The binder covered a largely acidic surface of a bacterial aminoglycoside N-acetyltransferase of the AAC(3)-I family, where a short helix, a strand and several loops presented carboxylates among aromatic rings. Structures and changes in binding alike came from computation, not from measurement.

Target sequence: MNIEYREADIHQLKELLAVFAEGFEDRESYQSAIPSDEYLNKLLAREDFIPLVAVADGKVVGGLAAYVLQKFEQERSEIYIYDLAVLEEYRRRHIATGLINKLREIARERDAWVIYVQADHGDDPAIKLYESLGTREDVLHFDIEP

Starting binder, a 75-residue minibinder: MTAEEYKRQLIEILLEILKRKGISVKAFLLRWVEKPELREIVENAGEGDEAAYTRVLAKIDNRKIRRMIRAALRA

Predicted structure:
Amino acid sequence: MNIEYREADIHQLKELLAVFAEGFEDRESYQSAIPSDEYLNKLLAREDFIPLVAVADGKVVGGLAAYVLQKFEQERSEIYIYDLAVLEEYRRRHIATGLINKLREIARERDAWVIYVQADHGDDPAIKLYESLGTREDVLHFDIEP
Amino acid sequence: MTAEEYKRQLIEILLEILKRKGISVKAFLLRWVEKPELREIVENAGEGDEAAYTRVLAKIDNRKIRRMIRAALRA
């Protein structure tokens, strides 16, 4: 089976919303208020939004949404992986690794100094994946009401 | 912290926010919970049945609970 890893176009970005809704069992977050084409096209035109998809037989079967943080303390950037999912029937085929490796290629081209990602306690598949690719640190997360 | 402790912490945070904001836990969970077997538990629970709501939330992925916490904060 051939998997293509690529930056999403607007059609594939919408497919990715459905992949996230299914993969996370969370249609409220990903499908209850789908943005307009104008909004999504503006996001895709930005250099700091990197939606990647894994395509099998013309179908988006997985993907990630990453964001670039441009820094002010030095002329450098960081890349944060916000969401990553693979459809259940396509899991255990190294697709998540393939997506991250594609992102690593982009990060090198952009001279980003690090890619970082978070996993929740108890999310053993994500933790094992990220430990295989990078260095684990433990930090506290806070939500602050505006 | 252990996975169990983390799950309990997330559940407590969500339920406390909903209580403080006067949001029906039952109505909130019926908006977010998708699996039919879990929805049935929520539908059959009384409004103050925190044990039933905790049992349901224990079966929901932590990433989704964190999304629910953020939604509750903005409510």

At the start, the binder's helix 5 ran across the site, with R63 and R67 paired to target D83, R66 to D120 and R70 to D143. Binder helix 2 and the following loop met the target's E25 to E28, while helix 1 reached target D120, H121 and E145. Each design was made by swapping binder residues in the template, the best sequence so far, and was compared with it.

With E34R/R63Y/L73R, the binder's predicted hold on the target loosened. The design could not be placed reliably, so its new contacts were unknown. In the template, binder E34 formed a salt bridge with target R27, R63 formed one with D83, and L73 lay against D143 and E145. Arginine at 34 would face a like charge and tyrosine at 63 could not form an ion pair, but no swap could be singled out.

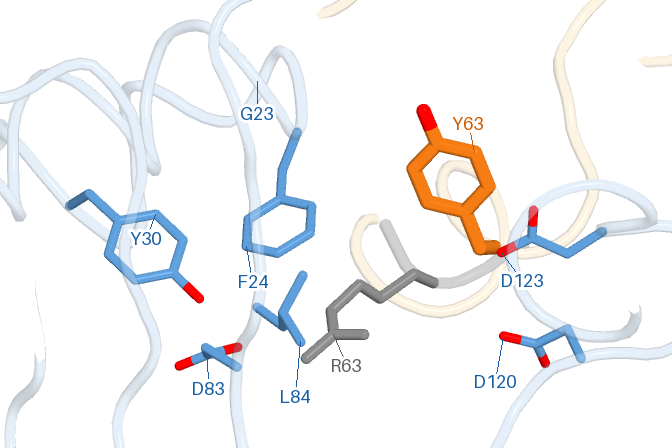
R63Y near target F24, Y30, D83 and D120, with the old side chain in gray, the new one in orange and target residues in blue. These views use one predicted model apiece and draw its polar contacts as dashes; only those that persist from model to model count as bonds in the text.

A3D/E34H amounted to a predicted downgrade to binding. Again no dependable pose emerged. Binder A3 in helix 1 had only grazed target G122, whereas E34 had engaged both the backbone and the charge of target R27. Histidine may have been a poor stand-in for that carboxylate, though the aspartate also added negative charge near an acidic loop.

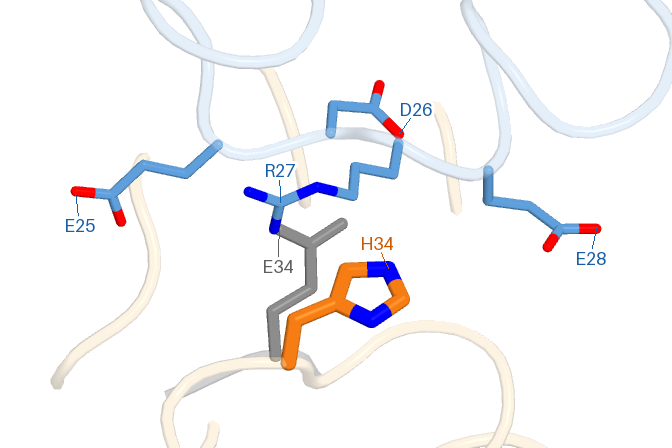
E34H beside target E25, D26, R27 and E28.

With K35M/R63L/L73Y, the modelled association with the target seemed to deteriorate. The binding geometry was uncertain. Binder K35 had paired with target E25 and R63 with D83, and their greasy replacements could offer those acids neither charge nor a hydrogen bond. The part played by tyrosine at 73 could not be separated, and the starting sequence remained the template.

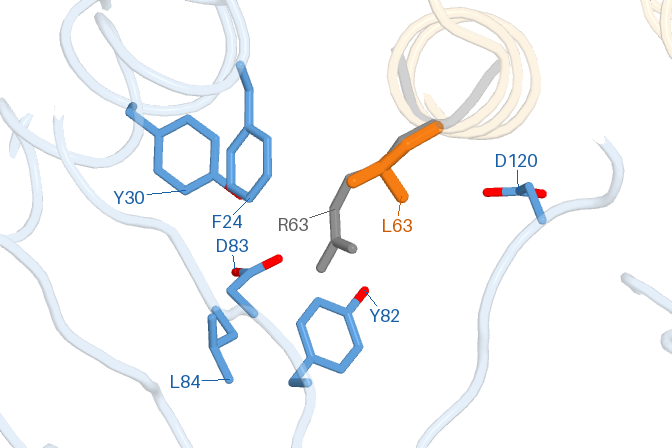
R63L among target F24, Y30, Y82 and D83.

With L73Y alone, the computed grip on the target tightened. Like leucine, this helix 5 tyrosine rested against target D143 and E145, and its broad ring and polar hydroxyl probably suited an acidic edge better. Elsewhere, binder R20 gained a salt bridge to target E145 and E34 settled against E25, while R31 eased away from E28. L73Y entered the template, and the previous setback now pointed toward K35M, R63L or both.

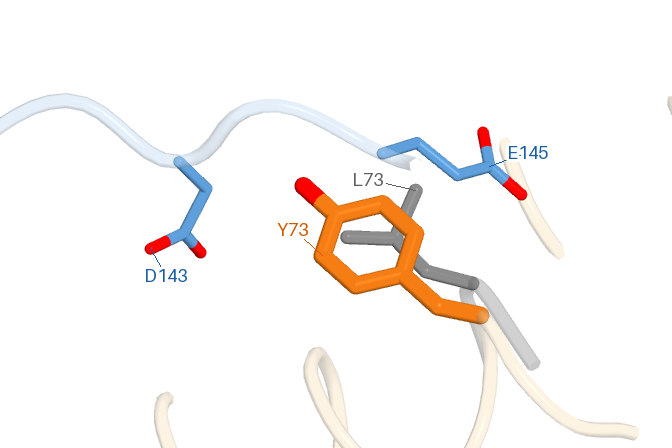
L73Y next to target D143 and E145.

L10Q/D61P/R63H came out as a neutral change for predicted binding. Histidine at 63 kept arginine's contact with target F24, added Y30, and replaced the salt bridge to D83 with a hydrogen bond. Proline, in the loop before helix 5, brushed target F24 and E25, where D61 had had no steady partner. Position 10 in helix 1 stayed out of contact. Gains and losses might have cancelled, and the template was kept.

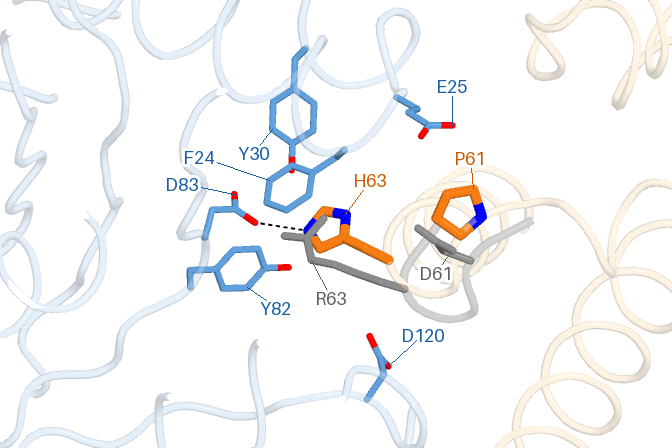
R63H and D61P near target F24, E25, Y30 and D83.

With K35N/R66E, the association appeared to deteriorate sharply in the prediction. No trustworthy pose was found. The design removed the charges that paired binder K35 with target E25 and R66 with D120. Glutamate at 66 would also confront D120 with a like charge, a plausible cause, although the loss of K35 could have contributed.

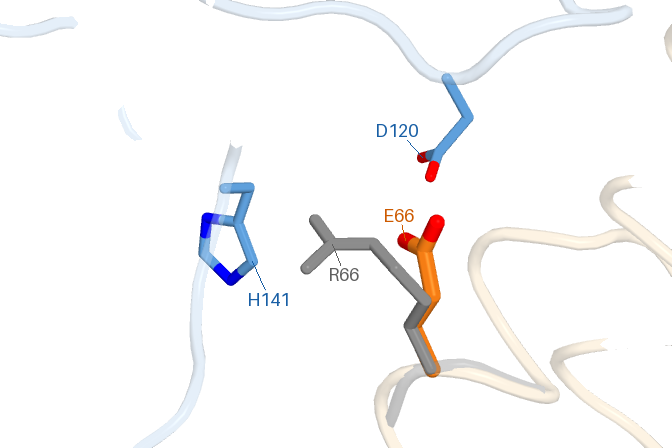
R66E near target D120 and H141, with the variant laid onto the earlier design's pose.

With R66Y/R67K/R70M, the binder's hold was predicted to loosen greatly. Its position on the target was left unresolved. These helix 5 arginines had formed salt bridges to target D120, D83 and D143 respectively, with R67 also hydrogen bonding to Y30 and R70 to Y82 and H141. Only position 67 stayed positive, so the helix had probably given up too much of its match to the acids at once.

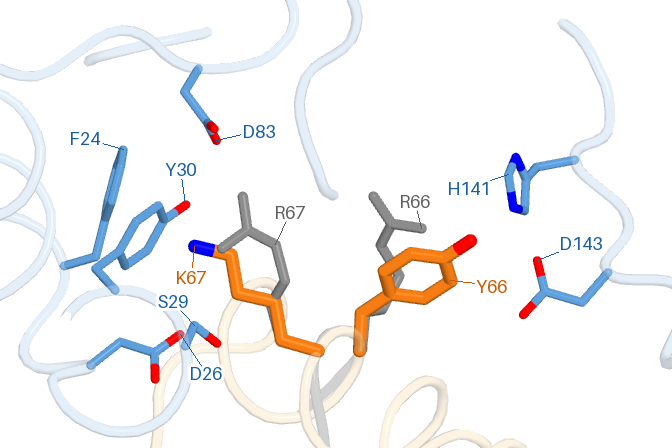
R67K and R66Y near target Y30, D83, H141 and D143, with the variant laid onto the earlier design's pose.

A3G/R20L counted as a large downgrade to computed binding. Glycine at 3 skimmed target H121 and G122 just as alanine had, but leucine at 20 lost the salt bridge to target E145 and found no other partner. That missing ion pair was the likeliest explanation, although glycine could also have weakened the start of helix 1.

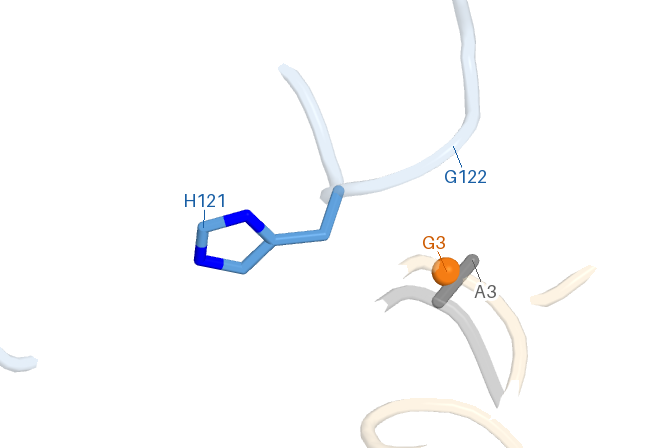
A3G beside target H121 and G122.

With D61P/R63H/R67N, the predicted association seemed to improve. Asparagine at 67 gave up the salt bridge to target D83 but kept a hydrogen bond to Y30 and added others to D26 and S29. A short amide that both donates and accepts hydrogen bonds plausibly suited this polar patch. Binder H63 hydrogen bonded to D83 and lay against F24, while P61 put a neutral ring against target E25 in place of a nearby like charge. Credit could not be divided, and all three swaps joined the template.

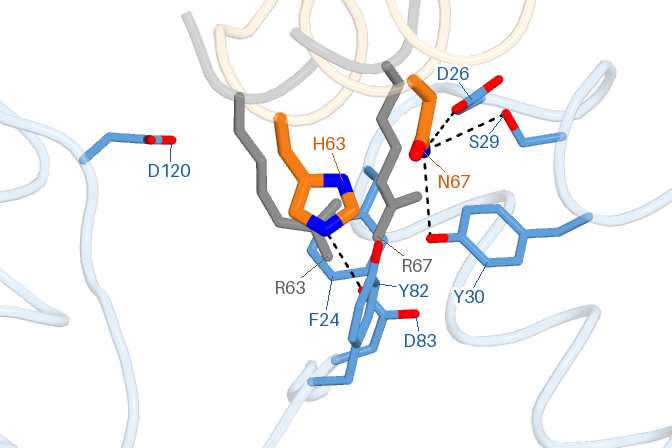
R67N and R63H among target F24, D26, S29, Y30 and D83.

With K64M, the modelled hold slackened markedly. Binder K64 in helix 5 had lain along target E25 and D26 and hydrogen bonded to the backbone of E25. Methionine kept only the contact with D26, and binder E34 also lost its bond to the backbone of target R27. A chain of similar length was not enough, suggesting that the amino group mattered on this acidic loop.

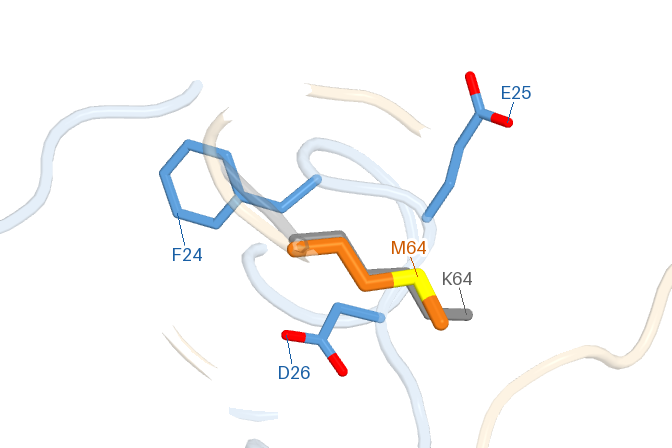
K64M against target F24, E25 and D26.

R70K read as a neutral swap for predicted binding. Arginine's salt bridge to target D143 gave way to a hydrogen bond from lysine to target Y82. The new bond and the retained positive charge may have offset the loss. The template kept R70.

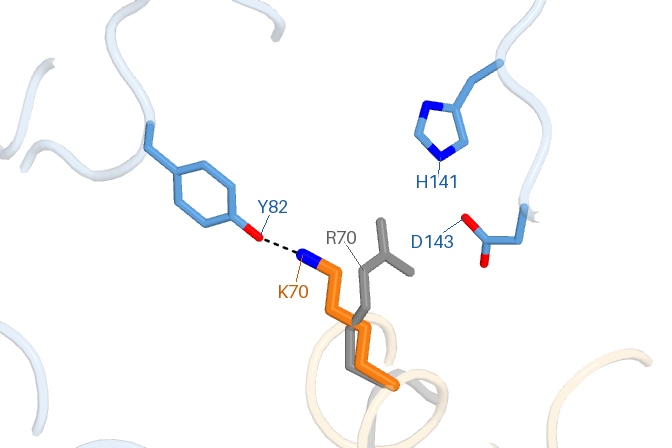
R70K near target Y82, H141 and D143.

With I13K/R31K, the association looked stronger in the model. Binder I13 in helix 1 had made no lasting contact, whereas lysine reached target D143 and formed a salt bridge. In helix 2, K31 preserved arginine's close contact and ion pair with target E28. The added pair was the more visible explanation, but neither swap was tested alone, and both were carried forward.

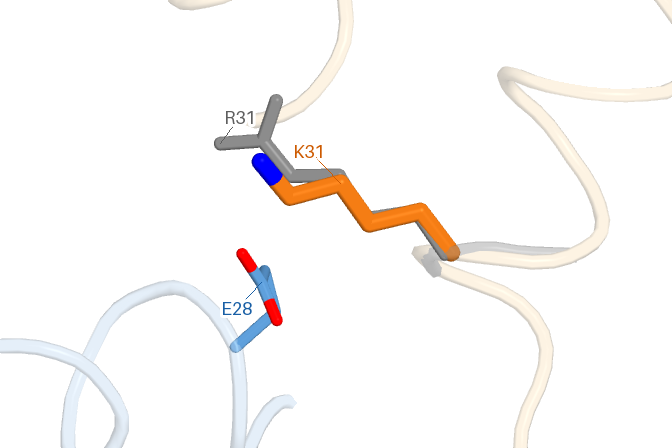
R31K beside target E28.

With A3E/R20V/E34D, the computed hold loosened severely. Valine at 20 lost the salt bridge to target E145. Aspartate at 34 kept glutamate's charge but was apparently too short, only glancing off target E25 and R27 where E34 had bonded firmly to R27. Glutamate at 3 leaned on target G122. The result echoed the earlier loss of R20, though again other swaps shared the blame.

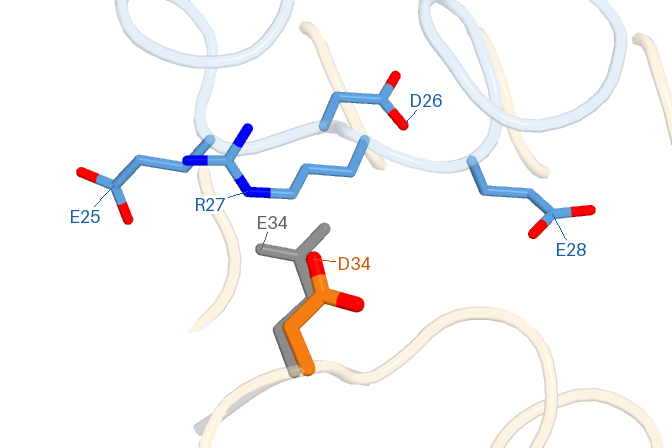
E34D near target E25, D26, R27 and E28.

R70K, made now in the template carrying K13, was again neutral for predicted binding. Lysine once more traded the salt bridge with target D143 for a hydrogen bond to target Y82. Either basic residue seemed acceptable here, and R70 stayed.

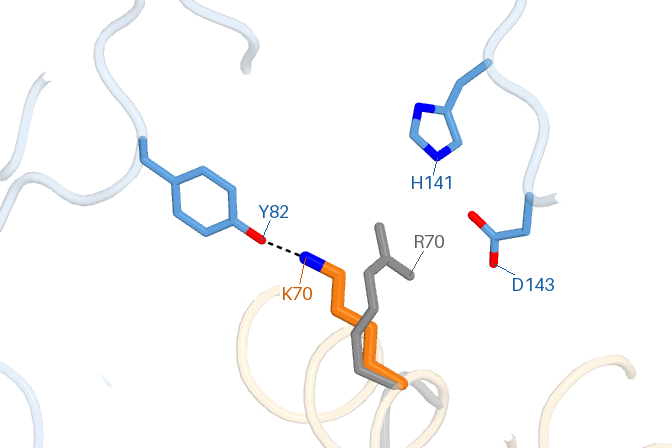
R70K with target Y82, H141 and D143.

With E16R, the modelled association seemed to hold. Neither residue at this helix 1 position touched the target steadily. Extra positive charge without a partner in reach apparently offered little, and the swap was not kept.

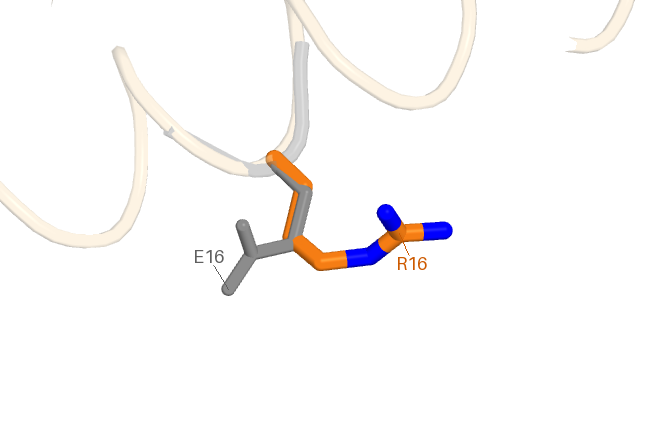
E16R, with no target residue close enough to be drawn.

With H63Y/Y73L, the predicted grip weakened substantially. Tyrosine at 63 still met target F24 but lost histidine's contact with Y30 and its hydrogen bond to D83, perhaps because the longer ring misplaced the polar group. Leucine at 73 still covered target D143 and E145 but could not make the hydrogen bond to D143 that tyrosine made in this template. Binder M1, K13 and P61 also lost contacts, though N62, R66 and R70 gained some. Undoing the helpful L73Y probably cost something, so H63Y could not be judged alone.

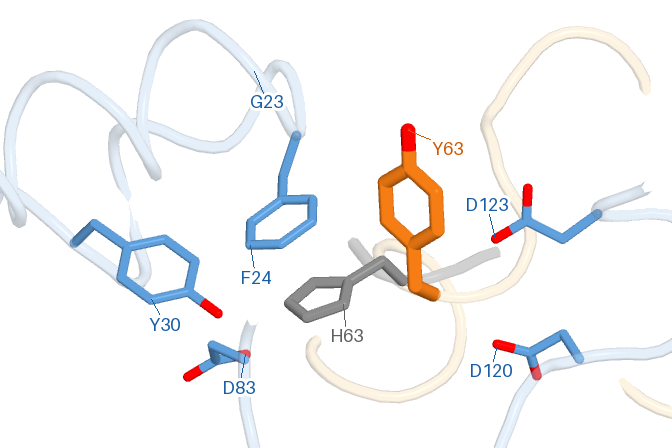
H63Y among target F24, Y30, D83 and D120.

T54V registered as a neutral swap for computed binding. This helix 4 position had no steady contact with the target before or after, so exchanging a hydroxyl for a methyl group had little to act on. The template kept T54.

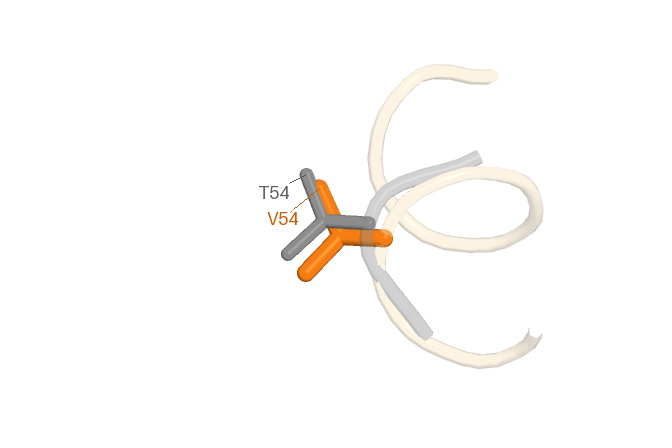
T54V, with no target residue near enough to appear.

With L10Q, the predicted association seemed to deteriorate. Neither residue touched the target steadily, so direct contacts did not explain it, although the backbone of binder M1 lost a hydrogen bond to target H121. Leucine may have helped seat helix 1 within the binder. If so, L10Q could have masked a benefit from D61P/R63H when they were combined earlier. L10 was retained.

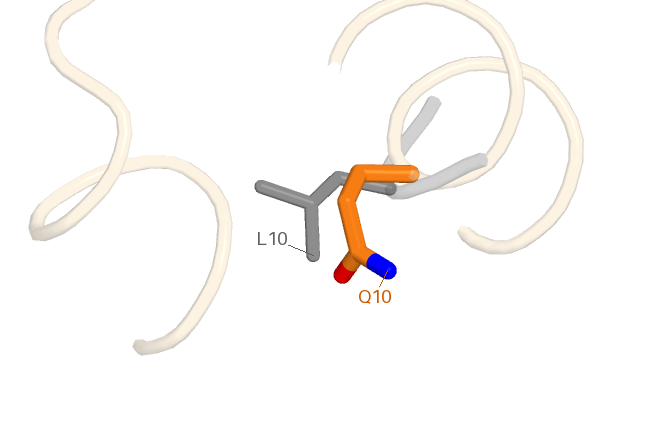
L10Q, with no target residue within drawing range.

With N62D, the binder's modelled hold was essentially unchanged. Both residues at this helix 5 position rested against target D120. Aspartate brought a like charge close to it but gained a hydrogen bond to the backbone of target G122, and the two effects may have balanced. The template kept N62.

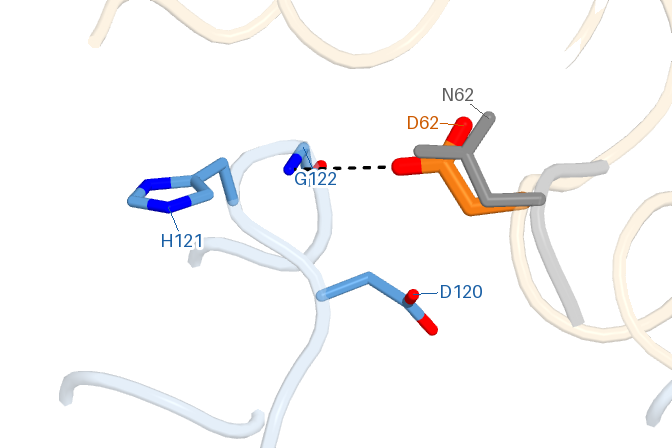
N62D beside target D120, H121 and G122.

The best design overall was the template carrying I13K/R31K/D61P/R63H/R67N/L73Y. It was predicted to bind far better than the start, with a confidently modelled interface.

Final binder: MTAEEYKRQLIEKLLEILKRKGISVKAFLLKWVEKPELREIVENAGEGDEAAYTRVLAKIPNHKIRNMIRAAYRA

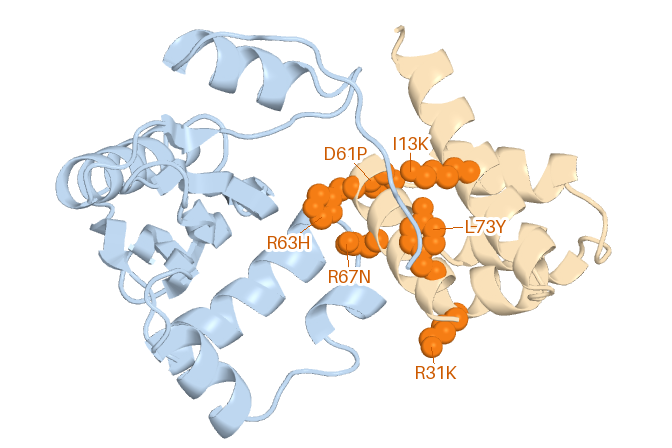
The whole final complex, with the target in pale blue, the binder in pale orange and side chains that differ from the start as orange spheres.

For this target, the predictions favored positive side chains placed within reach of particular acids. In helix 5, these were K64 on the target's E25 and D26, R66 at D120, and arginine or lysine at 70 near D143 and Y82. Around them, binder K13 met target D143, R20 and K21 met E145, K31 met E28, and K35 met E25. The target's R27 called for the opposite charge, apparently with the reach of glutamate at binder position 34.

Neutral side chains that could hydrogen bond were favored at other positions: histidine at 63 between target F24, Y30 and D83, asparagine at 67 against D26, S29 and Y30, and tyrosine at 73 over D143 and E145. Binder P61 rested on target E25, and the untested Y6 and W32 covered D120 and E28.

The clearest things to avoid, from single swaps, were methionine in place of K64, glutamine in place of L10 and leucine rather than tyrosine at 73. Combined swaps argued, less certainly, against removing the positive charge at 20, 35 or 66, replacing E34, or putting leucine or tyrosine at 63. The swaps at 16 and 54, out of reach of the target, brought no predicted gain.